# Antibody replacements against a Chryseobacterium OmpA-like domain

A tryptophan on a helix stood out at this site, next to a loop that mixed acidic side chains with leucine and phenylalanine. The target was an OmpA-like domain-containing protein from Chryseobacterium, and the binder was an antibody Fv. All structures and outcomes here were computed predictions, untested by experiment.

Target sequence: MKVKDTFSLPDVNFIGGRHVWLPSGNSNLLRLLKILKENPSLEVELQGHICCDYDNFDGEDADLGTFNLSWTRANAIKEFLLKQGIESTRIKVSGLGHLNPVIYPEITESDRMKNRRVELVLLNK

Starting design: VH: QVQLQQSGPELVRPGVSVKISCKGSGYTFTDYNIHWVKQSHAKSLEWIGVFLLPQGYINYNQKFKGRATMTVDKSSSTAYMELARLTSEDSAIYYCARGLSPLIGYLGMAYWGQGTSVTVSS VL: DIVLTQSPASLAVSLGQRATISCRASESLERADINRLNWFQQKPGQPPKLLISAASTLASGVPARFIGSGSGTDFSLNIHPVEEDDTAMYFCQQARRRQRTFGGGTKLEIK

Structure prediction before any mutation:
Amino acid sequence: MKVKDTFSLPDVNFIGGRHVWLPSGNSNLLRLLKILKENPSLEVELQGHICCDYDNFDGEDADLGTFNLSWTRANAIKEFLLKQGIESTRIKVSGLGHLNPVIYPEITESDRMKNRRVELVLLNK
Amino acid sequence: QVQLQQSGPELVRPGVSVKISCKGSGYTFTDYNIHWVKQSHAKSLEWIGVFLLPQGYINYNQKFKGRATMTVDKSSSTAYMELARLTSEDSAIYYCARGLSPLIGYLGMAYWGQGTSVTVSS
Amino acid sequence: DIVLTQSPASLAVSLGQRATISCRASESLERADINRLNWFQQKPGQPPKLLISAASTLASGVPARFIGSGSGTDFSLNIHPVEEDDTAMYFCQQARRRQRTFGGGTKLEIK
Repeated sequence: MKVKDTFSLPDVNFIGGRHVWLPSGNSNLLRLLKILKENPSLEVELQGHICCDYDNFDGEDADLGTFNLSWTRANAIKEFLLKQGIESTRIKVSGLGHLNPVIYPEITESDRMKNRRVELVLLNK
Repeated sequence: QVQLQQSGPELVRPGVSVKISCKGSGYTFTDYNIHWVKQSHAKSLEWIGVFLLPQGYINYNQKFKGRATMTVDKSSSTAYMELARLTSEDSAIYYCARGLSPLIGYLGMAYWGQGTSVTVSS
Repeated sequence: DIVLTQSPASLAVSLGQRATISCRASESLERADINRLNWFQQKPGQPPKLLISAASTLASGVPARFIGSGSGTDFSLNIHPVEEDDTAMYFCQQARRRQRTFGGGTKLEIK
């Protein structure tokens, strides 16, 4: 497995305007946790994304009152992993705003939900 | 003892740029947001923007977008704000200010620099 | 942009009395159950000083005689009892929208 390869992990989707993921993502997050525990040297980058808000790079985090929602989504996953015992140095966080939609244009709420996500990039093995 | 130390007064002609520095000490510089605020007179405070230091994001006030450039030098714990194409309306005191919370963005600006006076005259 | 209208523009209050400063917003400042309005005090020749966060939360080191209240579009700062050291400009500031804005200020003088 090469460093730039996406480690196979399903996207985690979020409630609009918040860094709270949908319950359907819980099993996928537990799978990520298992992989990280079984591979102690593995380092990953969590990349946050938003839908909408094409006039600005990133959106409002309604709970925090900051305008870095893609970053706070990725950070919410990091915080979950830290609470489960994963070392902070193994997890990098970035926010990509609305720059990389998986669906564009967004016509339906389902389209928007698919863009509200965190993706994973493998940094090493 | 959080401190923000700003650069000294500037006297400049119209049409040039000014670059103001703000050095943070007494805290972890990269953990907090830095705001810039303009005060033209006693009753006039205007927000210029915020540098979200942990993430490297910048949110500009639309009025200043394209004229203001906010940067940081993490190695010297120094934030900068450069304002281009100055007019007499830009004569003011400019403040840098650190957010109260490293995480919550609506709690205000708890620590302020001393201010930098900029005078634009012909 | 959210316009914050402060009133009065200035007031003079006797020592020991109550000073009330109003701030009215052109739209609601409530988001996720938090009223995102802050209050600042500014004495001559000094930078602003944070007094109150989120409508009613007292900042560290600020005396309890400063009381923020209100919700939605209508907010107030009450100072009771007023002391000599309270002579200053007072500003409200909203953090509801990306573009932060300040009120026009209220000058408080102690008589």

Binder residues are marked HC (heavy chain) or LC (light chain), and unmarked residues belong to the target. Numbering is sequential along each chain rather than by an antibody scheme.

## LC arginine 31 to lysine

In the starting design, LC Arg31 of CDR-L1 formed a salt bridge with Glu60. The lysine variant was predicted to bind about as strongly, so the start remained the running best. Lysine gave up the bridge and rested against Ala62, perhaps an even trade.

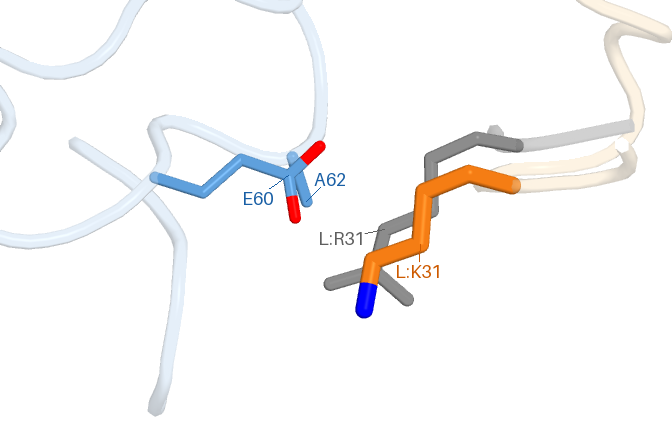
LC arginine 31 (gray) to lysine (orange), with target residues Glu60 and Ala62 in blue. Each close-up shows one of several predicted models, with close polar atoms joined by dashes; the text counts only contacts that most of the models share.

## LC arginine 96 to proline

LC Arg96, in CDR-L3, also paired with Glu60. The modeled complex suggested that proline loosened binding versus the running best, and it was dropped. No reliable pose emerged, but losing the charge or constraining the loop could have been responsible.

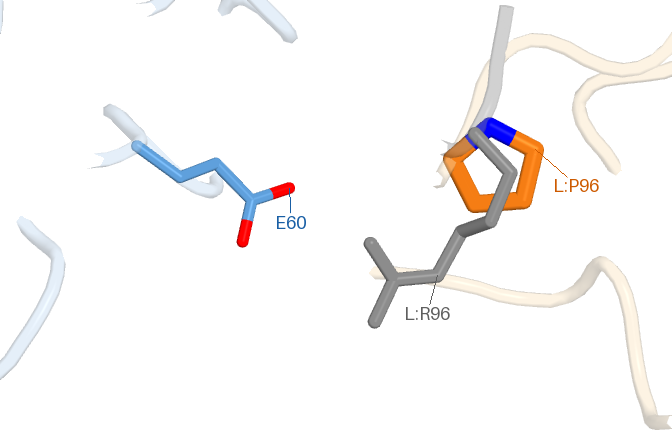
LC arginine 96 to proline, beside Glu60.

## HC tyrosine 57 to arginine and LC arginine 96 to glycine

This design replaced both LC Arg96, the partner of Glu60, and HC Tyr57 in CDR-H2. The tyrosine lay against Phe57, Asp58 and Asn68 and hydrogen-bonded to Asp58, Ser70 and the Gly95 backbone. In the prediction, the pair appeared to compromise binding severely and was discarded. The binder could not be placed with confidence, and neither replacement could be blamed alone.

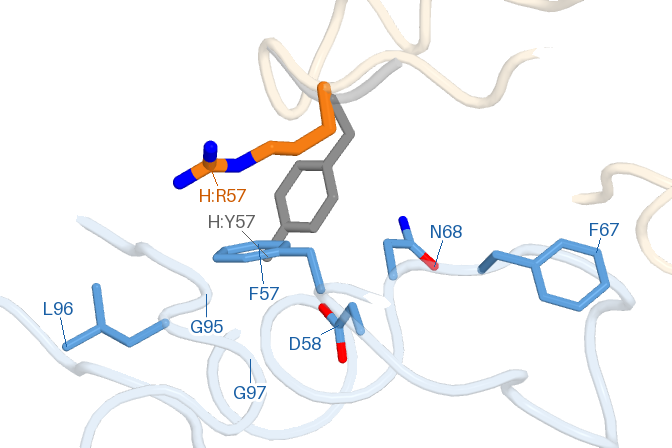
HC tyrosine 57 to arginine, near Phe57, Asp58, Asn68 and Gly95.

## HC tyrosine 106 to aspartate

HC Tyr106, in CDR-H3, leaned on Leu64. The aspartate variant was predicted to bind far less strongly and was rejected. Its pose was uncertain, but a small, charged side chain would be a poor substitute for a ring against leucine.

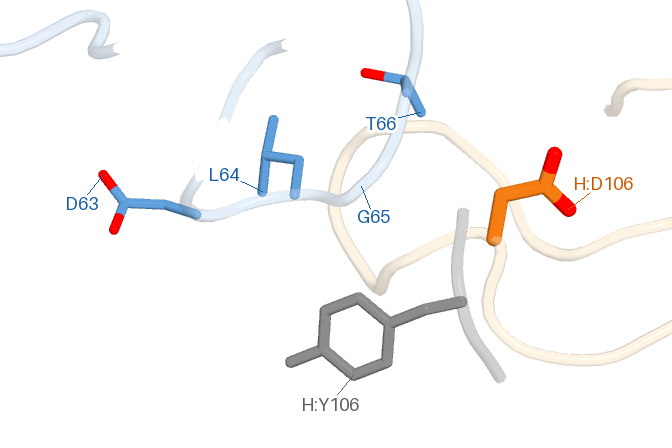
HC tyrosine 106 to aspartate, overlaid on the earlier design's pose near Asp63, Leu64 and Gly65.

## HC tyrosine 57 to threonine

HC Tyr57, with its hydrogen bonds to Asp58, Ser70 and Gly95, was next replaced alone. The modeled complex suggested that threonine tightened binding, and this design became the running best.

Threonine made no lasting contact with the target, but HC Pro54 now settled against Trp71. Removing the bulky ring may have let CDR-H2 seat better, outweighing the lost bonds.

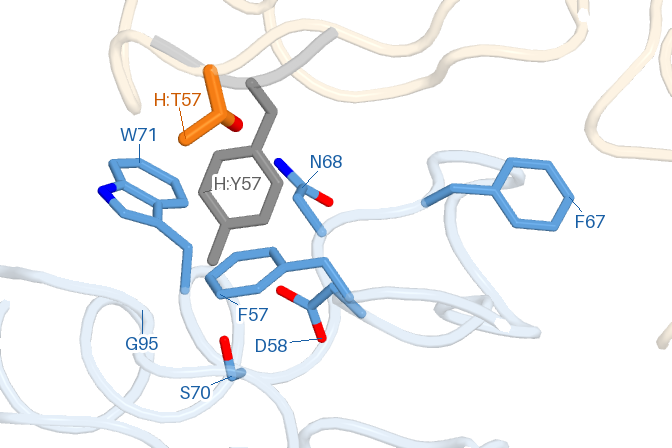
HC tyrosine 57 to threonine, with Asp58, Asn68, Ser70 and Trp71.

## HC glutamine 55 to asparagine

HC Gln55, also in CDR-H2, touched Asn68 and Trp71. By the calculation, shortening it to asparagine appeared neutral, and glutamine stayed. Asparagine still met Trp71 and hydrogen-bonded to Asn68, so the shorter amide seemed an adequate substitute.

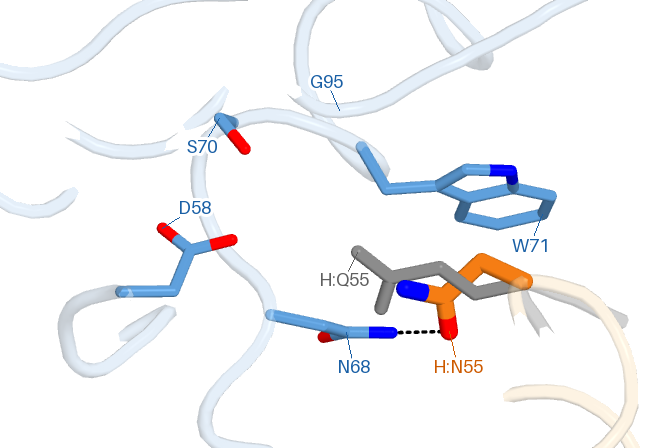
HC glutamine 55 to asparagine, near Asn68 and Trp71.

## LC arginine 31 to leucine

LC Arg31 still bridged to Glu60 in the running best. The leucine variant was predicted to bind less strongly and was set aside. Leucine touched Ala62 as lysine had, which suggested that the cost lay in removing positive charge near an acidic loop.

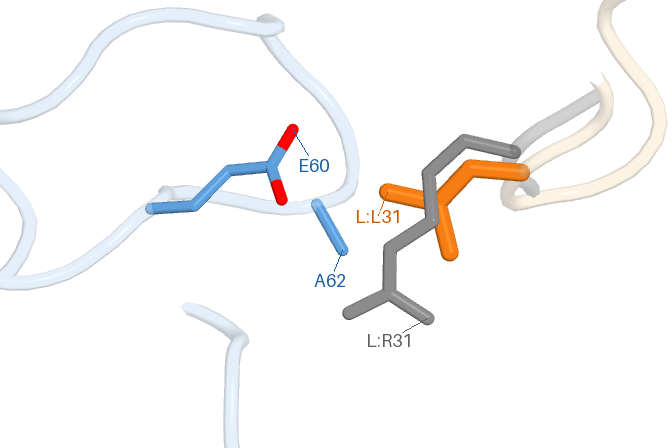
LC arginine 31 to leucine, with Glu60 and Ala62.

## LC arginine 31 to lysine, with HC Thr57 in place

Lysine again replaced the LC Arg31 that paired with Glu60, now in a binder carrying HC Thr57. The modeled complex indicated tighter binding, and the design became the running best.

Lysine again lay against Ala62. Elsewhere, HC Gln55 gained hydrogen bonds to Ser70 and the Gly95 backbone, and HC Leu103 reached Leu64. HC Tyr57 had formerly engaged Ser70 and Gly95, so its removal may have allowed a shift that made this once neutral replacement useful.

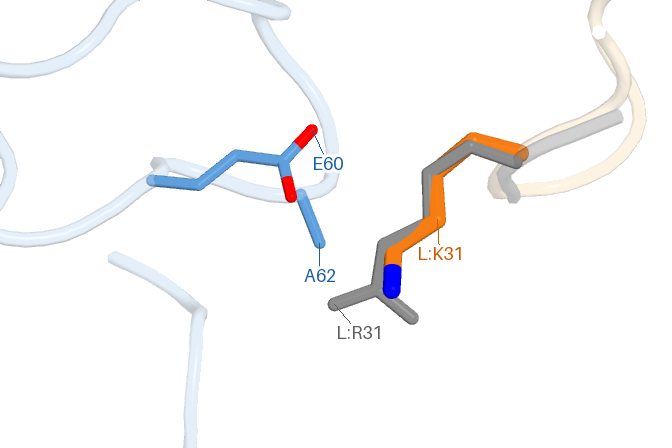
LC arginine 31 to lysine, beside Glu60 and Ala62.

## HC tyrosine 106 to aspartate, with HC Thr57 and LC Lys31 in place

HC Tyr106 still rested on Leu64 when aspartate was tried again. This variant was computed to bind far more weakly and was not kept. Once more there was no dependable pose, consistent with Leu64 needing a nonpolar partner in either background.

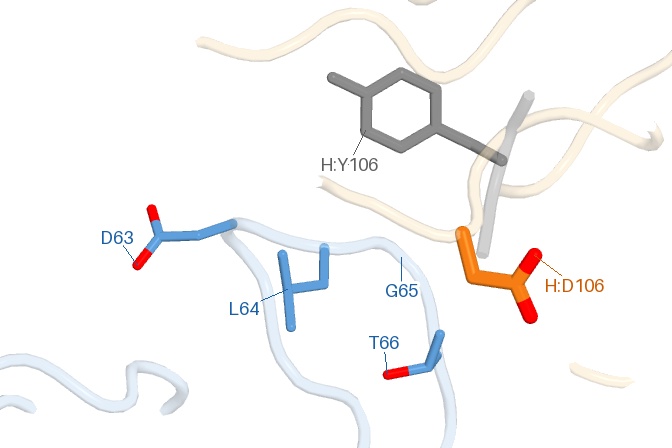
HC tyrosine 106 to aspartate, near Leu64, Gly65 and Thr66.

## HC proline 54 to glycine and LC arginine 98 to glycine

HC Pro54 lay against Trp71 and hydrogen-bonded to it through its own backbone. LC Arg98, in CDR-L3, formed a salt bridge with Asp53, touched Asn56 and Phe67, and bonded to the Asp58 backbone. As computed, replacing both with glycine appeared to compromise binding badly, and the running best stood. No trustworthy pose was found. Lost contacts and more flexible loops were plausible causes, though each replacement's share was unknown.

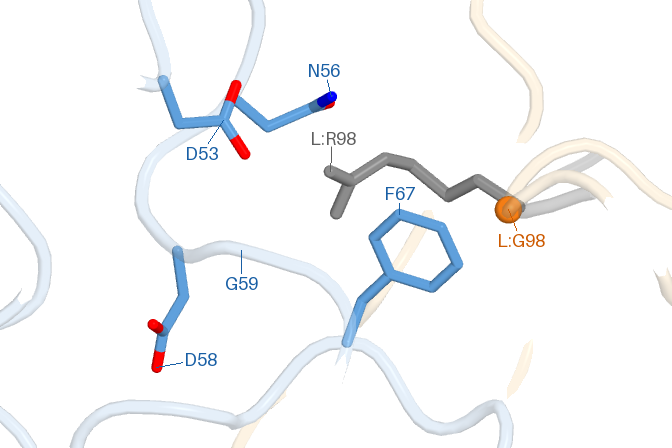
LC arginine 98 to glycine, with Asp53, Asn56, Asp58 and Phe67.

## LC arginine 97 to leucine

LC Arg97, in CDR-L3, only grazed Phe67. The leucine variant's predicted binding was about as strong, and arginine was retained. Leucine likewise just brushed the ring, suggesting that this position contributed little.

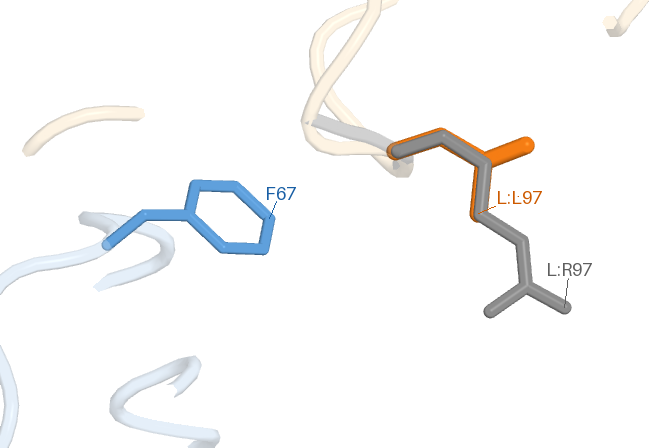
LC arginine 97 to leucine, beside Phe67.

## HC glutamine 55 to leucine

By now HC Gln55 sat among Phe57, Asn68 and Trp71, hydrogen-bonded to Asp58, Ser70 and the Gly95 backbone. The modeled complex suggested that leucine loosened binding greatly, so it was dropped. The pose was unresolved, but leucine may have covered polar groups without being able to bond to them.

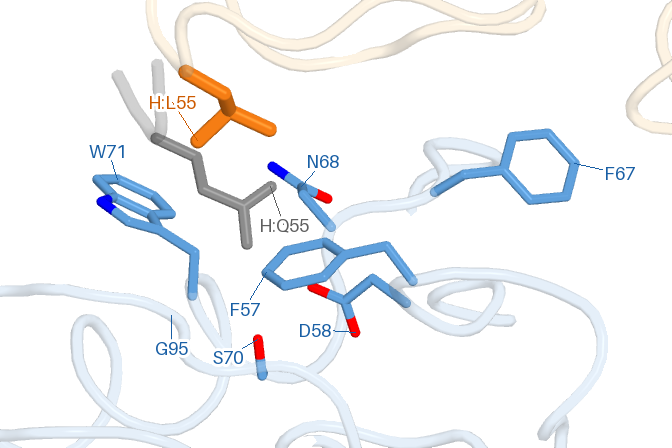
HC glutamine 55 to leucine, among Asp58, Ser70, Trp71 and Gly95.

## HC glutamine 55 to phenylalanine and LC arginine 36 to asparagine

This design replaced the same hydrogen-bonding HC Gln55 along with LC Arg36 of CDR-L1, which bonded to the Ala62 backbone. In the prediction, the pair appeared to weaken binding sharply and was rejected. No convincing pose resulted. Phenylalanine might have shared leucine's problem, and asparagine might have fallen short of Ala62, but the effects could not be separated.

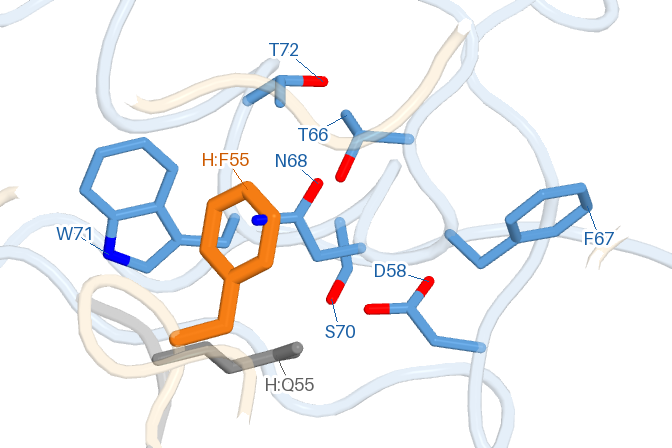
HC glutamine 55 to phenylalanine, overlaid on the earlier design's pose near Asp58, Asn68, Ser70 and Trp71.

## HC glutamine 55 to glycine and HC glycine 56 to aspartate

HC Gln55 held its polar network around Asp58 and Ser70, while neighboring HC Gly56 had no consistent target contact. The variant with glycine and aspartate at these positions was predicted to bind more strongly, and it became the running best.

HC Gly55 only skimmed Trp71, and HC Asp56 found no stable partner. Nearby, HC Leu52 gained contact with Thr66, HC Thr57 traded Phe57 for Asn68, and HC Asn59 bonded to the Phe67 backbone. HC Pro54 lost its hydrogen bond to Trp71. CDR-H2 seemed to have reseated, perhaps leaving the polar patch open to water, although neither replacement could be credited alone.

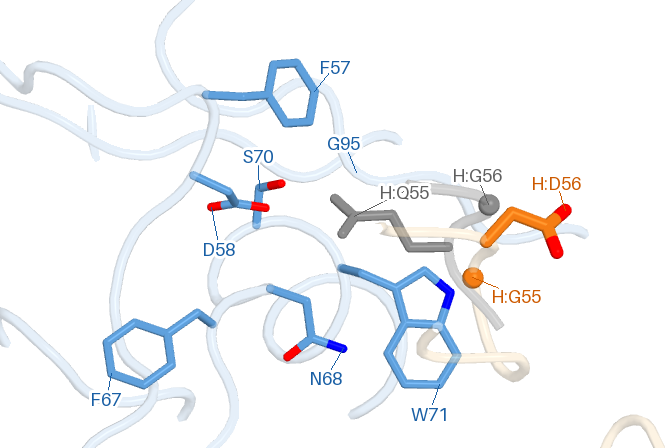
HC glutamine 55 to glycine and HC glycine 56 to aspartate, with Phe57, Phe67, Asn68 and Trp71.

## HC leucine 52 to tyrosine

HC Leu52, in CDR-H2, fitted against Thr66 and Asn68. The modeled complex suggested that tyrosine loosened binding, so leucine stayed.

Tyrosine kept those contacts, touched Phe67 and bonded to its backbone. However, HC Leu103 left Leu64, and LC Arg98 exchanged Asn56 for Phe57. The larger ring may have gained locally while disturbing the wider fit.

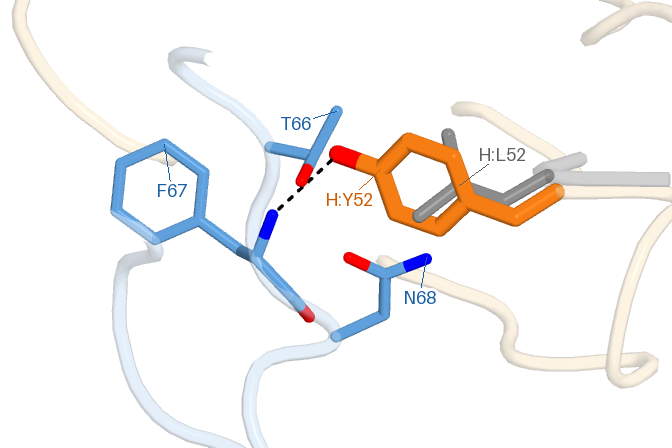
HC leucine 52 to tyrosine, near Thr66, Phe67 and Asn68.

## The overall best design

The best design combined HC glutamine 55 to glycine, HC glycine 56 to aspartate, HC tyrosine 57 to threonine and LC arginine 31 to lysine. It was predicted to bind far more strongly than the start, with a confidently modeled interface.

Final design: VH: QVQLQQSGPELVRPGVSVKISCKGSGYTFTDYNIHWVKQSHAKSLEWIGVFLLPGDTINYNQKFKGRATMTVDKSSSTAYMELARLTSEDSAIYYCARGLSPLIGYLGMAYWGQGTSVTVSS VL: DIVLTQSPASLAVSLGQRATISCRASESLEKADINRLNWFQQKPGQPPKLLISAASTLASGVPARFIGSGSGTDFSLNIHPVEEDDTAMYFCQQARRRQRTFGGGTKLEIK

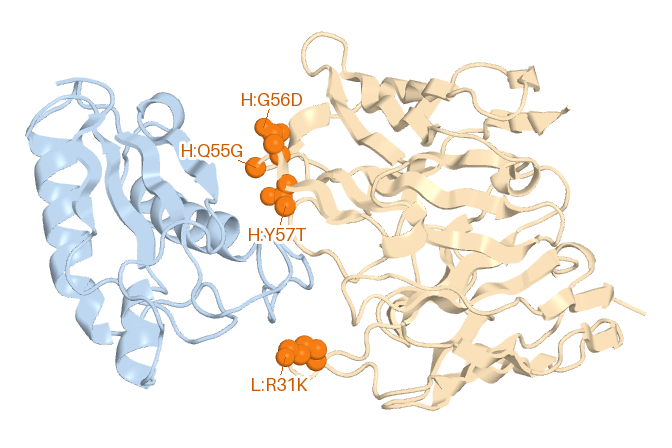
The whole final complex, with the target pale blue, the binder pale orange and side chains that differ from the start as orange spheres.

## What this target wanted from a binder

The predictions favored nonpolar cover for Leu64 and Trp71. HC Tyr106 met the leucine, HC Pro54 met the tryptophan, and HC Leu103 touched both.

Along the acidic loop they favored positive side chains: LC Arg96 paired with Glu60, LC Lys31 beside Ala62, and probably LC Arg98 against Asn56 and Phe67. The loop's backbone also formed hydrogen bonds with HC Asn59, HC Gly105, LC Arg36, LC Arg98 and LC Arg100, though none of these was tested alone.

In CDR-H2, the predictions favored compact residues: leucine over tyrosine at HC 52, threonine at HC 57, and glycine at HC 55 together with aspartate at HC 56. They disfavored aspartate at HC 106, proline at LC 96, leucine at LC 31 and nonpolar bulk at HC 55. Extra contacts at a single position were a poor guide to predicted binding, which seemed to depend more on how the loops fitted together against the target.